Interviewer: This site sets a helix, with small and nonpolar side chains around a histidine, beside a strand bearing charged side chains and backbone groups able to hydrogen bond. How does a nanobody satisfy both kinds of surface? The target is an ACT domain-containing protein from Pseudomonadota.

Target sequence: MSDCASFTVARFTVLAEAYPGLLSRVLEPFAKRDLTPDRLRAQREGEYLRVEIGLDAMPVEMLHLVAGNLGQIVGVLRVEAMEGRHIRLAA

Starting nanobody: QVQLVESGGGLVQAGGSLRLSCAASGRTFDTYDFGWFRQAPGKEREFVAAIGRSGNVMYYADSVKGRFTISRDNAKNTVYLQMNSLKPEDTAVYYCAATTDGDPFSRSGEGIDYWGQGTQVTVSS

Modelled complex:
């Protein structure tokens, strides 16, 4: 039985302390898995930074791994991961 | 071994709110990820939300984004689902689930170690 690659529309929202290295650390879990965000938005909210990262076709098996990595970053207070419809891609 | 008991279901008008509780008995509450699934009559059981054992990582199905909030209170061994802006399509039996696997997004729920008995939520239009 060949494994079909299953993908999902995913969005991550990270609320964290605002400091110079935070954004780099937020992006690292994606980069090390060869995932390029399709959308990225960071907005200062007082002493905190809200970072939203969207992917249109994220491997389903990586979603919880990335969310867990984000939760371990110094200064991250909250991570919310949203998954949409699973999509099977030909290839 | 963990036993899960849901409560807080009921009848509510559309636009209203309910808070579901899942009391977990047994040792090692803090080693489990917890989640909520729901099943409407004639439909497959679907994932709603999950919270990691650390308490700071949460997962949501797109259908409940921005309306539902999952939380856990380790001192009370209880998981909560705050449901706001309820819609008739949220009508279902809601089940609490626990797993050590860390993959609460299984569509079948086959990787779930423990299930509760369910609590009915009915949203009238």
């Amino acid at each position: 039985m060949s494994d079909c690659a299953s993908f999902t529309v995913a969005r991550f929202t990270v609320l964290a302390e605002a400091y110079p290295g935070l954004l780099s650390r937020v992006l690292e879990p994606f980069a090390k898995r060869d995932l390029t965000p399709d959308r990225l938005r960071a907005q200062r909210e007082g002493e905190y930074l809200r970072v939203e990262i969207g992917l249109d076709a994220m491997p389903v098996e990586m979603l919880h791994l990335v969310a867990g990595n984000l939760g371990q970053i110094v200064g991250v207070l909250r991570v919310e991961a949203m998954e949409g419809r699973h999509i099977r891609l030909a290839a | 071994q963990v036993q899960l008991v849901e409560s807080g279901g009921g009848l509510v008008q559309a636009g209203g709110s309910l808070r579901l509780s899942c009391a977990a008995s047994g040792r090692t509450f803090d080693t489990y990820d917890f989640g909520w699934f729901r099943q409407a009559p004639g439909k497959e059981r679907e994932f709603v939300a999950a919270i990691g054992r650390s308490g700071n990582v949460m997962y949501y199905a797109d259908s409940v984004k921005g309306r539902f909030t999952i939380s856990r209170d380790n001192a009370k061994n209880t998981v909560y689902l705050q449901m706001n802006s309820l819609k008739p399509e949220d009508t279902a039996v809601y089940y609490c689930a626990a797993t050590t696997d860390g993959d609460p997004f299984s569509r079948s729920g086959e990787g779930i170690d423990y299930w509760g008995q369910g609590t009915q939520v009915t949203v009238s239009s």

Designer: Every structure and binding outcome here is computed, not measured. Each step mutates the incumbent, the best design so far. Numbering runs sequentially along each chain and follows no antibody scheme.

Interviewer: Take M58W, in the binder's CDR2. True or false: the variant binds about as well as the start?

Designer: False; it is predicted to bind far worse. Met58 lies against the target's Arg78 and Glu80, while its backbone hydrogen bonds with those of Val79 and Ala81. With tryptophan, no reliable bound arrangement emerges. The rigid double ring probably cannot fit where flexible methionine does.

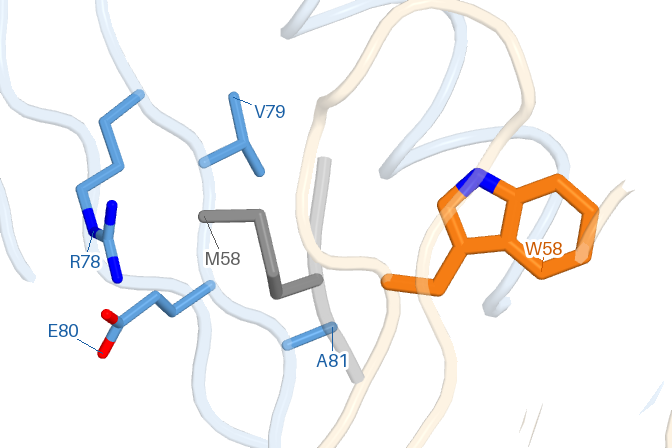
M58W overlaid on the earlier pose, with the old side chain gray, the new one orange and target residues Arg78 to Ala81 blue. These views use one predicted model apiece and draw its polar contacts as dashes; the discussion ignores those that don't recur across predictions.

Interviewer: Would V57D, next door, count as affinity maturation?

Designer: No, it sharply erodes predicted affinity. Val57 rests on the target's Ala67 and Val79, and the aspartate variant cannot be placed with confidence. Burying a carboxylate against those nonpolar groups would likely strip its water without supplying a partner.

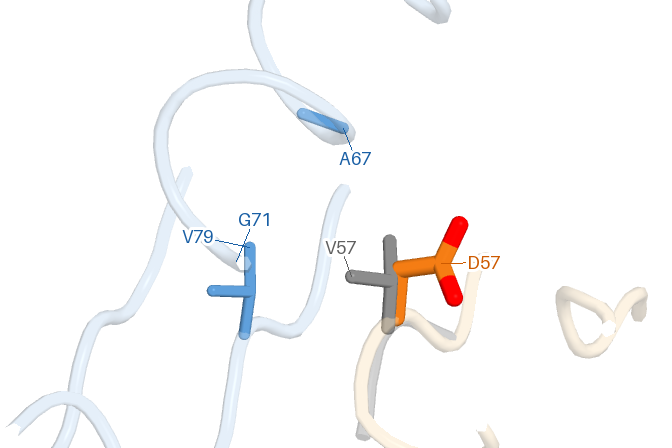
V57D overlaid on the earlier pose, beside target residues Ala67, Gly71 and Val79.

Interviewer: How is binding affected by F105V, in CDR3?

Designer: Positively, in the prediction, so this becomes the incumbent. Phe105 only grazes the target's His64 and Glu83, and valine grazes those and Leu63. Meanwhile, the binder's Pro104 gains packing against target His64, suggesting that a smaller neighbour lets the loop settle.

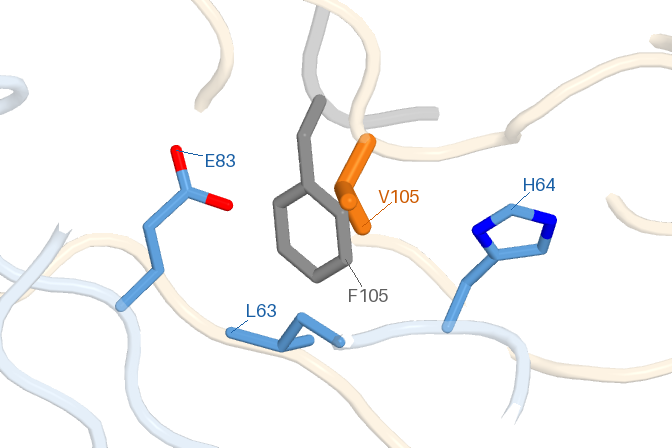
F105V with target residues Leu63, His64 and Glu83.

Interviewer: Suppose I claim that M58W, made on this new incumbent, leaves binding about equal.

Designer: False; modelled binding is much weaker. Methionine's contacts along the target strand again give way to an uncertain pose, so the CDR3 mutation does not appear to make room for tryptophan.

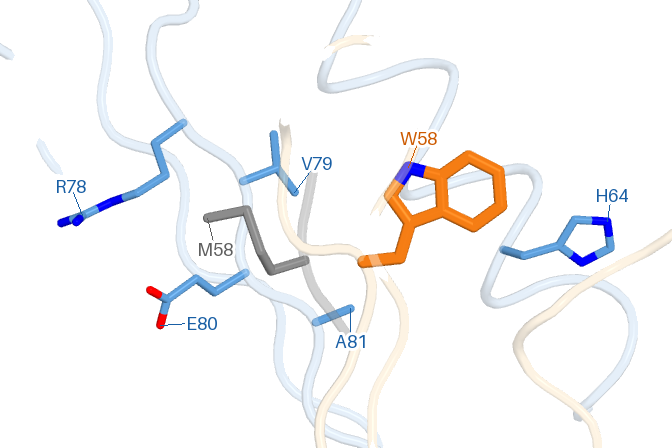
M58W superimposed on the earlier pose, with target His64 and Arg78 to Ala81.

Interviewer: Does R107S, in CDR3, mature affinity?

Designer: No, predicted affinity stays about flat, and the incumbent keeps arginine. Arg107 leans on the target's His86, which the shorter serine hardly reaches. That contact seems to contribute little.

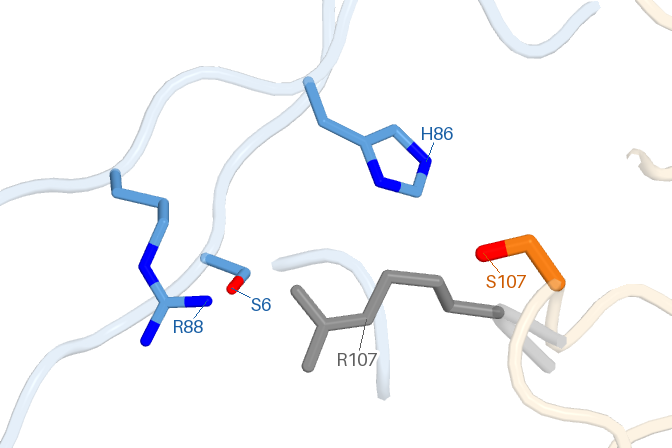
R107S with target residues Ser6, His86 and Arg88.

Interviewer: What does N56D, in CDR2, do to binding?

Designer: It is expected to harm it greatly. Asn56 hydrogen bonds to the backbone of target Gly71 and pairs, backbone to backbone, with target Val79. The variant has no dependable pose. Aspartate is similar in shape but charged, and lacks the amide's hydrogen bond donor, which may be what Gly71 needs.

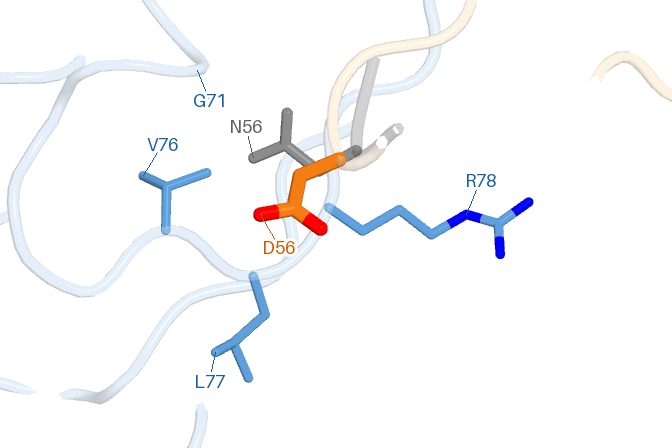
N56D with target residues Gly71, Val76, Leu77 and Arg78.

Interviewer: True or false: D103T, in CDR3, binds about like the incumbent?

Designer: False; computed binding is far worse. Asp103 packs against the target's His64 and hydrogen bonds to it, whereas threonine holds no steady contact. The binder's Asn56 and Tyr59 also lose their hydrogen bonds to the helix backbone, and Tyr59 leaves target Ala67. New packing by binder residues Asp62, Ser106 and Arg107 does not compensate. Asp103 may help set how the whole nanobody sits.

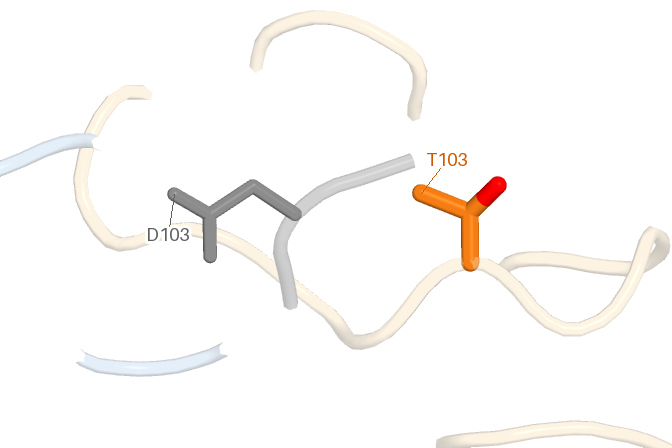
D103T with the old binder laid onto the new pose and no target residue near enough to draw.

Interviewer: Would V57I qualify as a maturing mutation?

Designer: No, predicted affinity falls steeply. Isoleucine adds just one carbon, yet valine's fit against target Ala67 and Val79 gives way to no trustworthy pose. With aspartate also failing, I infer that both size and polarity are restricted here.

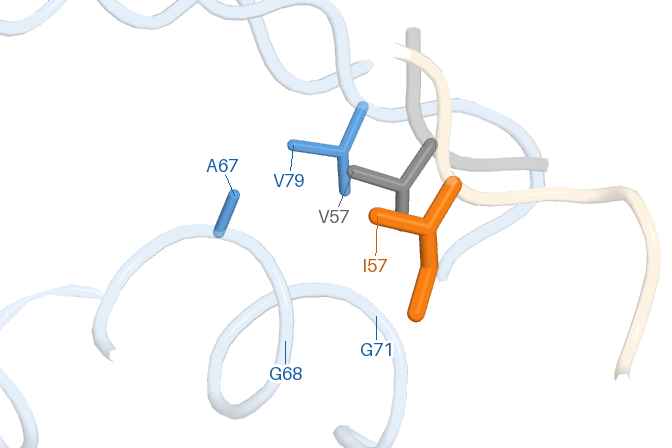
V57I with target residues Ala67, Gly68, Gly71 and Val79.

Interviewer: How does binding respond to Y59R, in CDR2?

Designer: Very negatively, by prediction. Tyr59 covers the target's Leu63, His64, Ala67 and Ala81 and hydrogen bonds to the His64 backbone. Arginine loses that bond and the Leu63 contact, but forms a salt bridge with target Glu83. Binder Phe47 also gains contact with Glu83, while binder Asp62 stops packing against target Met82. An ion pair seems poor payment for putting charge on a largely nonpolar patch.

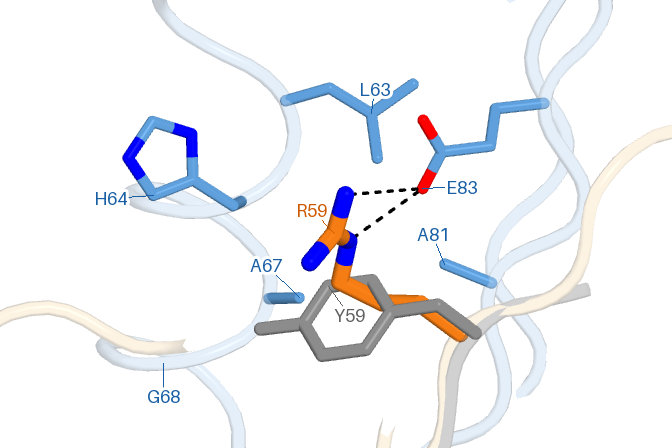
Y59R with target residues including Leu63, His64, Ala67, Ala81 and Glu83.

Interviewer: My claim for the next step is that P104F, in CDR3, matches the incumbent.

Designer: False; it is predicted to bind worse. Pro104 sits against the target's His64, but phenylalanine finds no lasting contact, and binder Asp62 loses its packing against target Met82. Proline's compact, constrained ring may hold the loop in a shape that reaches the helix.

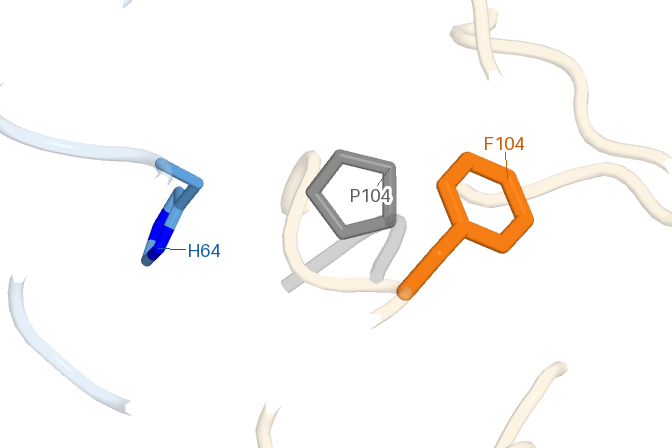
P104F with target residue His64.

Interviewer: Is Y59E an affinity-maturing mutation?

Designer: No, it severely erodes modelled affinity. Tyrosine's packing and hydrogen bond are replaced by no convincing pose at all. Both charges now fare badly here, consistent with a patch that prefers nonpolar cover.

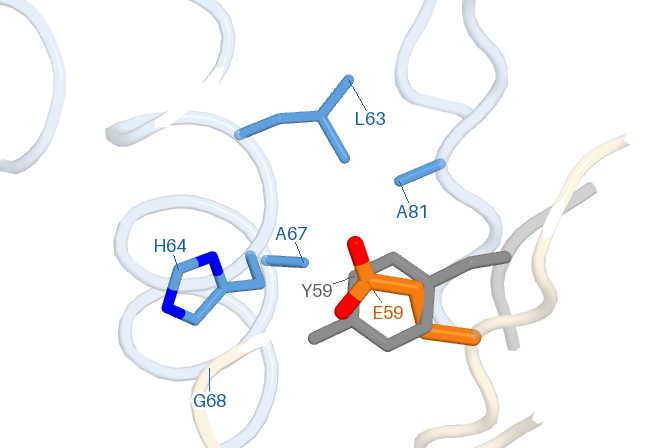
Y59E with target residues Leu63, His64, Ala67, Gly68 and Ala81.

Interviewer: And the effect of P104V on binding?

Designer: Strongly negative, as computed. Valine only brushes the target's His64, where proline packs against it. Similar size is apparently not enough, which points toward proline's backbone constraint. The contacts don't explain why the loss is so large.

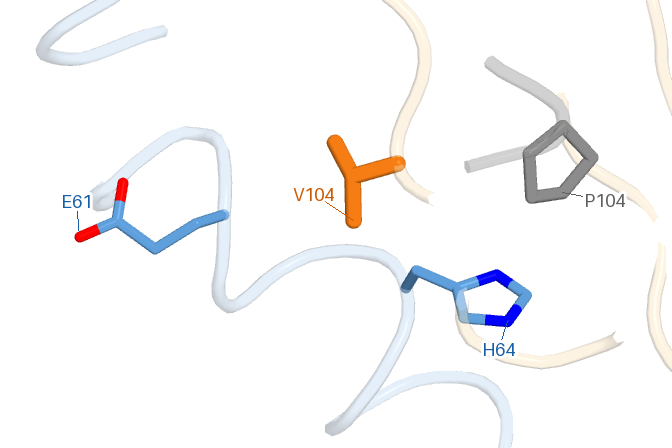
P104V with the old binder laid onto the new pose, near target Glu61 and His64.

Interviewer: V105T and the incumbent bind about equally. True or false?

Designer: False; the variant is predicted to bind better and becomes the incumbent. Val105 merely skims the target's Leu63, His64 and Glu83. Threonine keeps the branched shape but swaps a methyl for a hydroxyl, and hydrogen bonds to Glu83. That bond plausibly explains the gain.

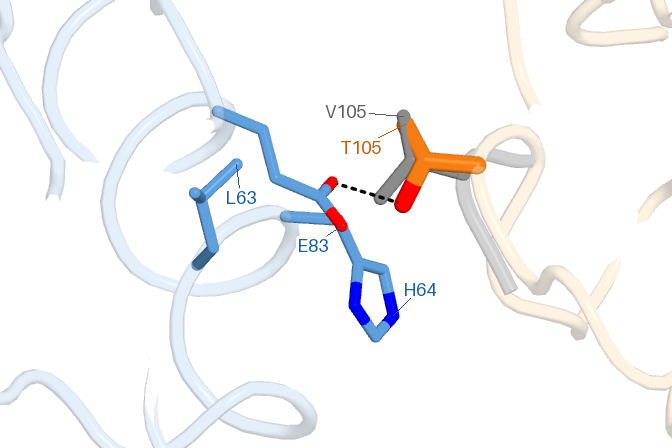
V105T with target residues Leu63, His64 and Glu83.

Interviewer: With the binder's Thr105 in place, would M58W mature affinity?

Designer: No, expected affinity again drops a long way. Methionine still lies along target Arg78 and Glu80, and tryptophan still yields no credible pose. The same result on different backgrounds suggests a local problem of fit.

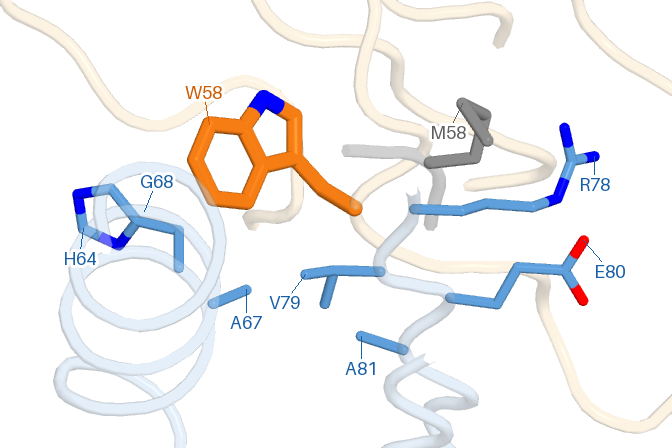
M58W overlaid on the earlier pose, with target His64, Ala67, Gly68 and Arg78 to Ala81.

Interviewer: How is binding affected by R107Y?

Designer: It isn't, really, in the prediction, so the incumbent stands. Tyrosine rests against the target's His86 just as arginine does. Charged, small and aromatic residues all perform similarly, so this position looks permissive.

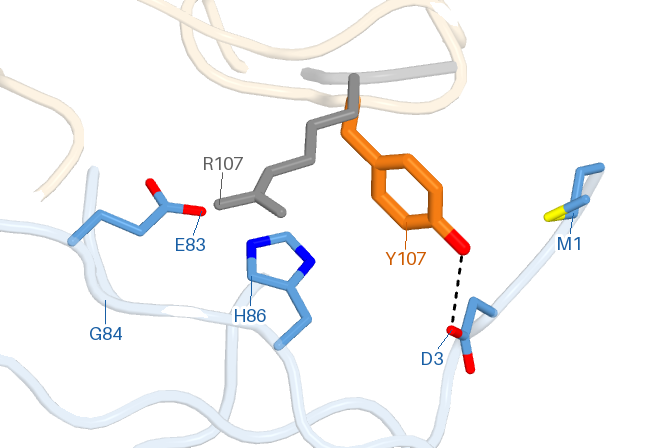
R107Y with target residues including Glu83, Gly84 and His86.

Interviewer: True or false: Y59H binds on a par with the incumbent?

Designer: False; predicted binding is far poorer. Histidine keeps an aromatic ring, but the variant has no well-defined pose. Its smaller, more polar ring may be a poor substitute for tyrosine over target Leu63, His64, Ala67 and Ala81.

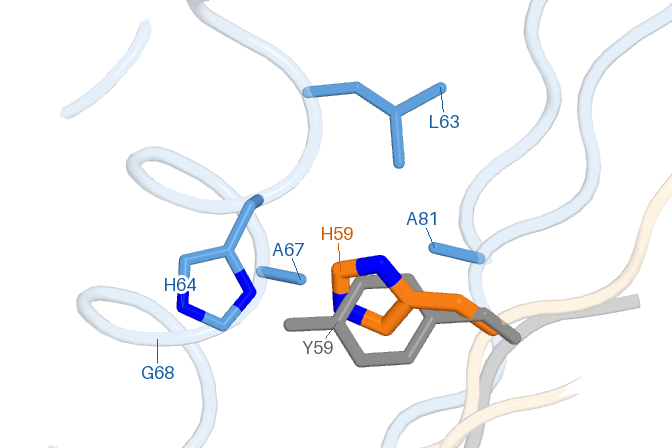
Y59H with target residues Leu63, His64, Ala67, Gly68 and Ala81.

Interviewer: Would you call P104R affinity-maturing?

Designer: No, it greatly reduces computed affinity. Arginine gives up proline's contact with target His64 and finds no stable replacement. Binder Tyr59 loses its hydrogen bond to the helix, and binder Arg107 leaves target His86, although binder Tyr60 gains packing against target Glu80. Again, proline seems to organise the loop.

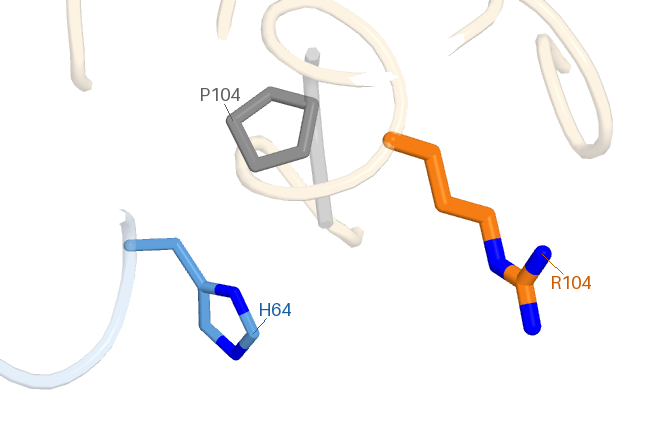
P104R with target residue His64.

Interviewer: What happens to binding with Y59I?

Designer: It is predicted to improve, and the mutation is kept. Isoleucine retains the packing against target Leu63, His64, Ala67 and Ala81 without tyrosine's hydrogen bond, while binder Asp103 regains a hydrogen bond to target His64. Set beside arginine, glutamate and histidine, this suggests that nonpolar packing matters more here than a ring or a hydroxyl.

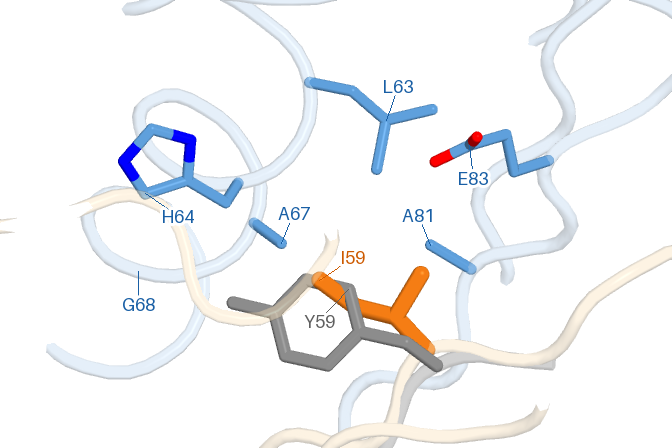
Y59I with target residues including Leu63, His64, Ala67 and Ala81.

Interviewer: Which design comes out best overall?

Designer: The one carrying Y59I and F105T, the latter reached through valine. It is predicted to bind far better than the start, with a confidently modelled interface.

Final sequence: QVQLVESGGGLVQAGGSLRLSCAASGRTFDTYDFGWFRQAPGKEREFVAAIGRSGNVMIYADSVKGRFTISRDNAKNTVYLQMNSLKPEDTAVYYCAATTDGDPTSRSGEGIDYWGQGTQVTVSS

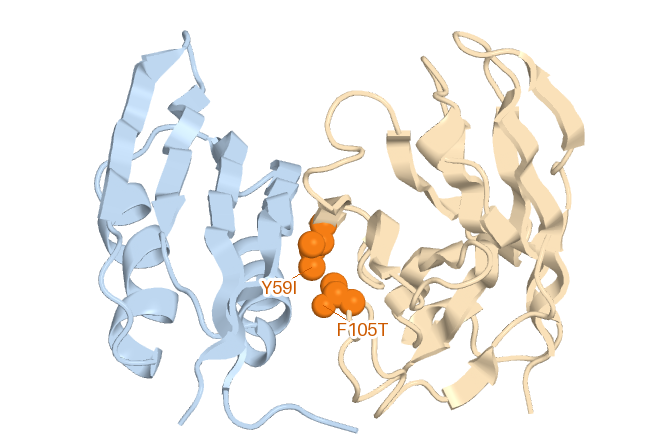
The whole final complex, with the target pale blue, the binder pale orange and side chains that differ from the start as orange spheres.

Interviewer: So what does this target want from a binder?

Designer: The predictions favor backbone pairing along its strand, with binder residues Asn56, Met58, Tyr60 and Asp62 bonding to target Val79, Ala81 and Glu83. From the binder's framework, Asp62 and Lys65 rest on target Met82, and Phe47 on target Glu83. In CDR2, the preferences are a neutral amide at 56, a small nonpolar valine at 57, flexible methionine at 58 and hydrophobic isoleucine at 59, spanning helix and strand.

In CDR3, they favor Asp103 and Pro104 against target His64, and threonine at 105, small and polar, near target Glu83. Binder position 107 tolerates variety. The binder mutations they argue against are charge at 56, 57 or 59, histidine at 59, extra bulk at 57 or 58, threonine at 103, and replacing the proline at 104.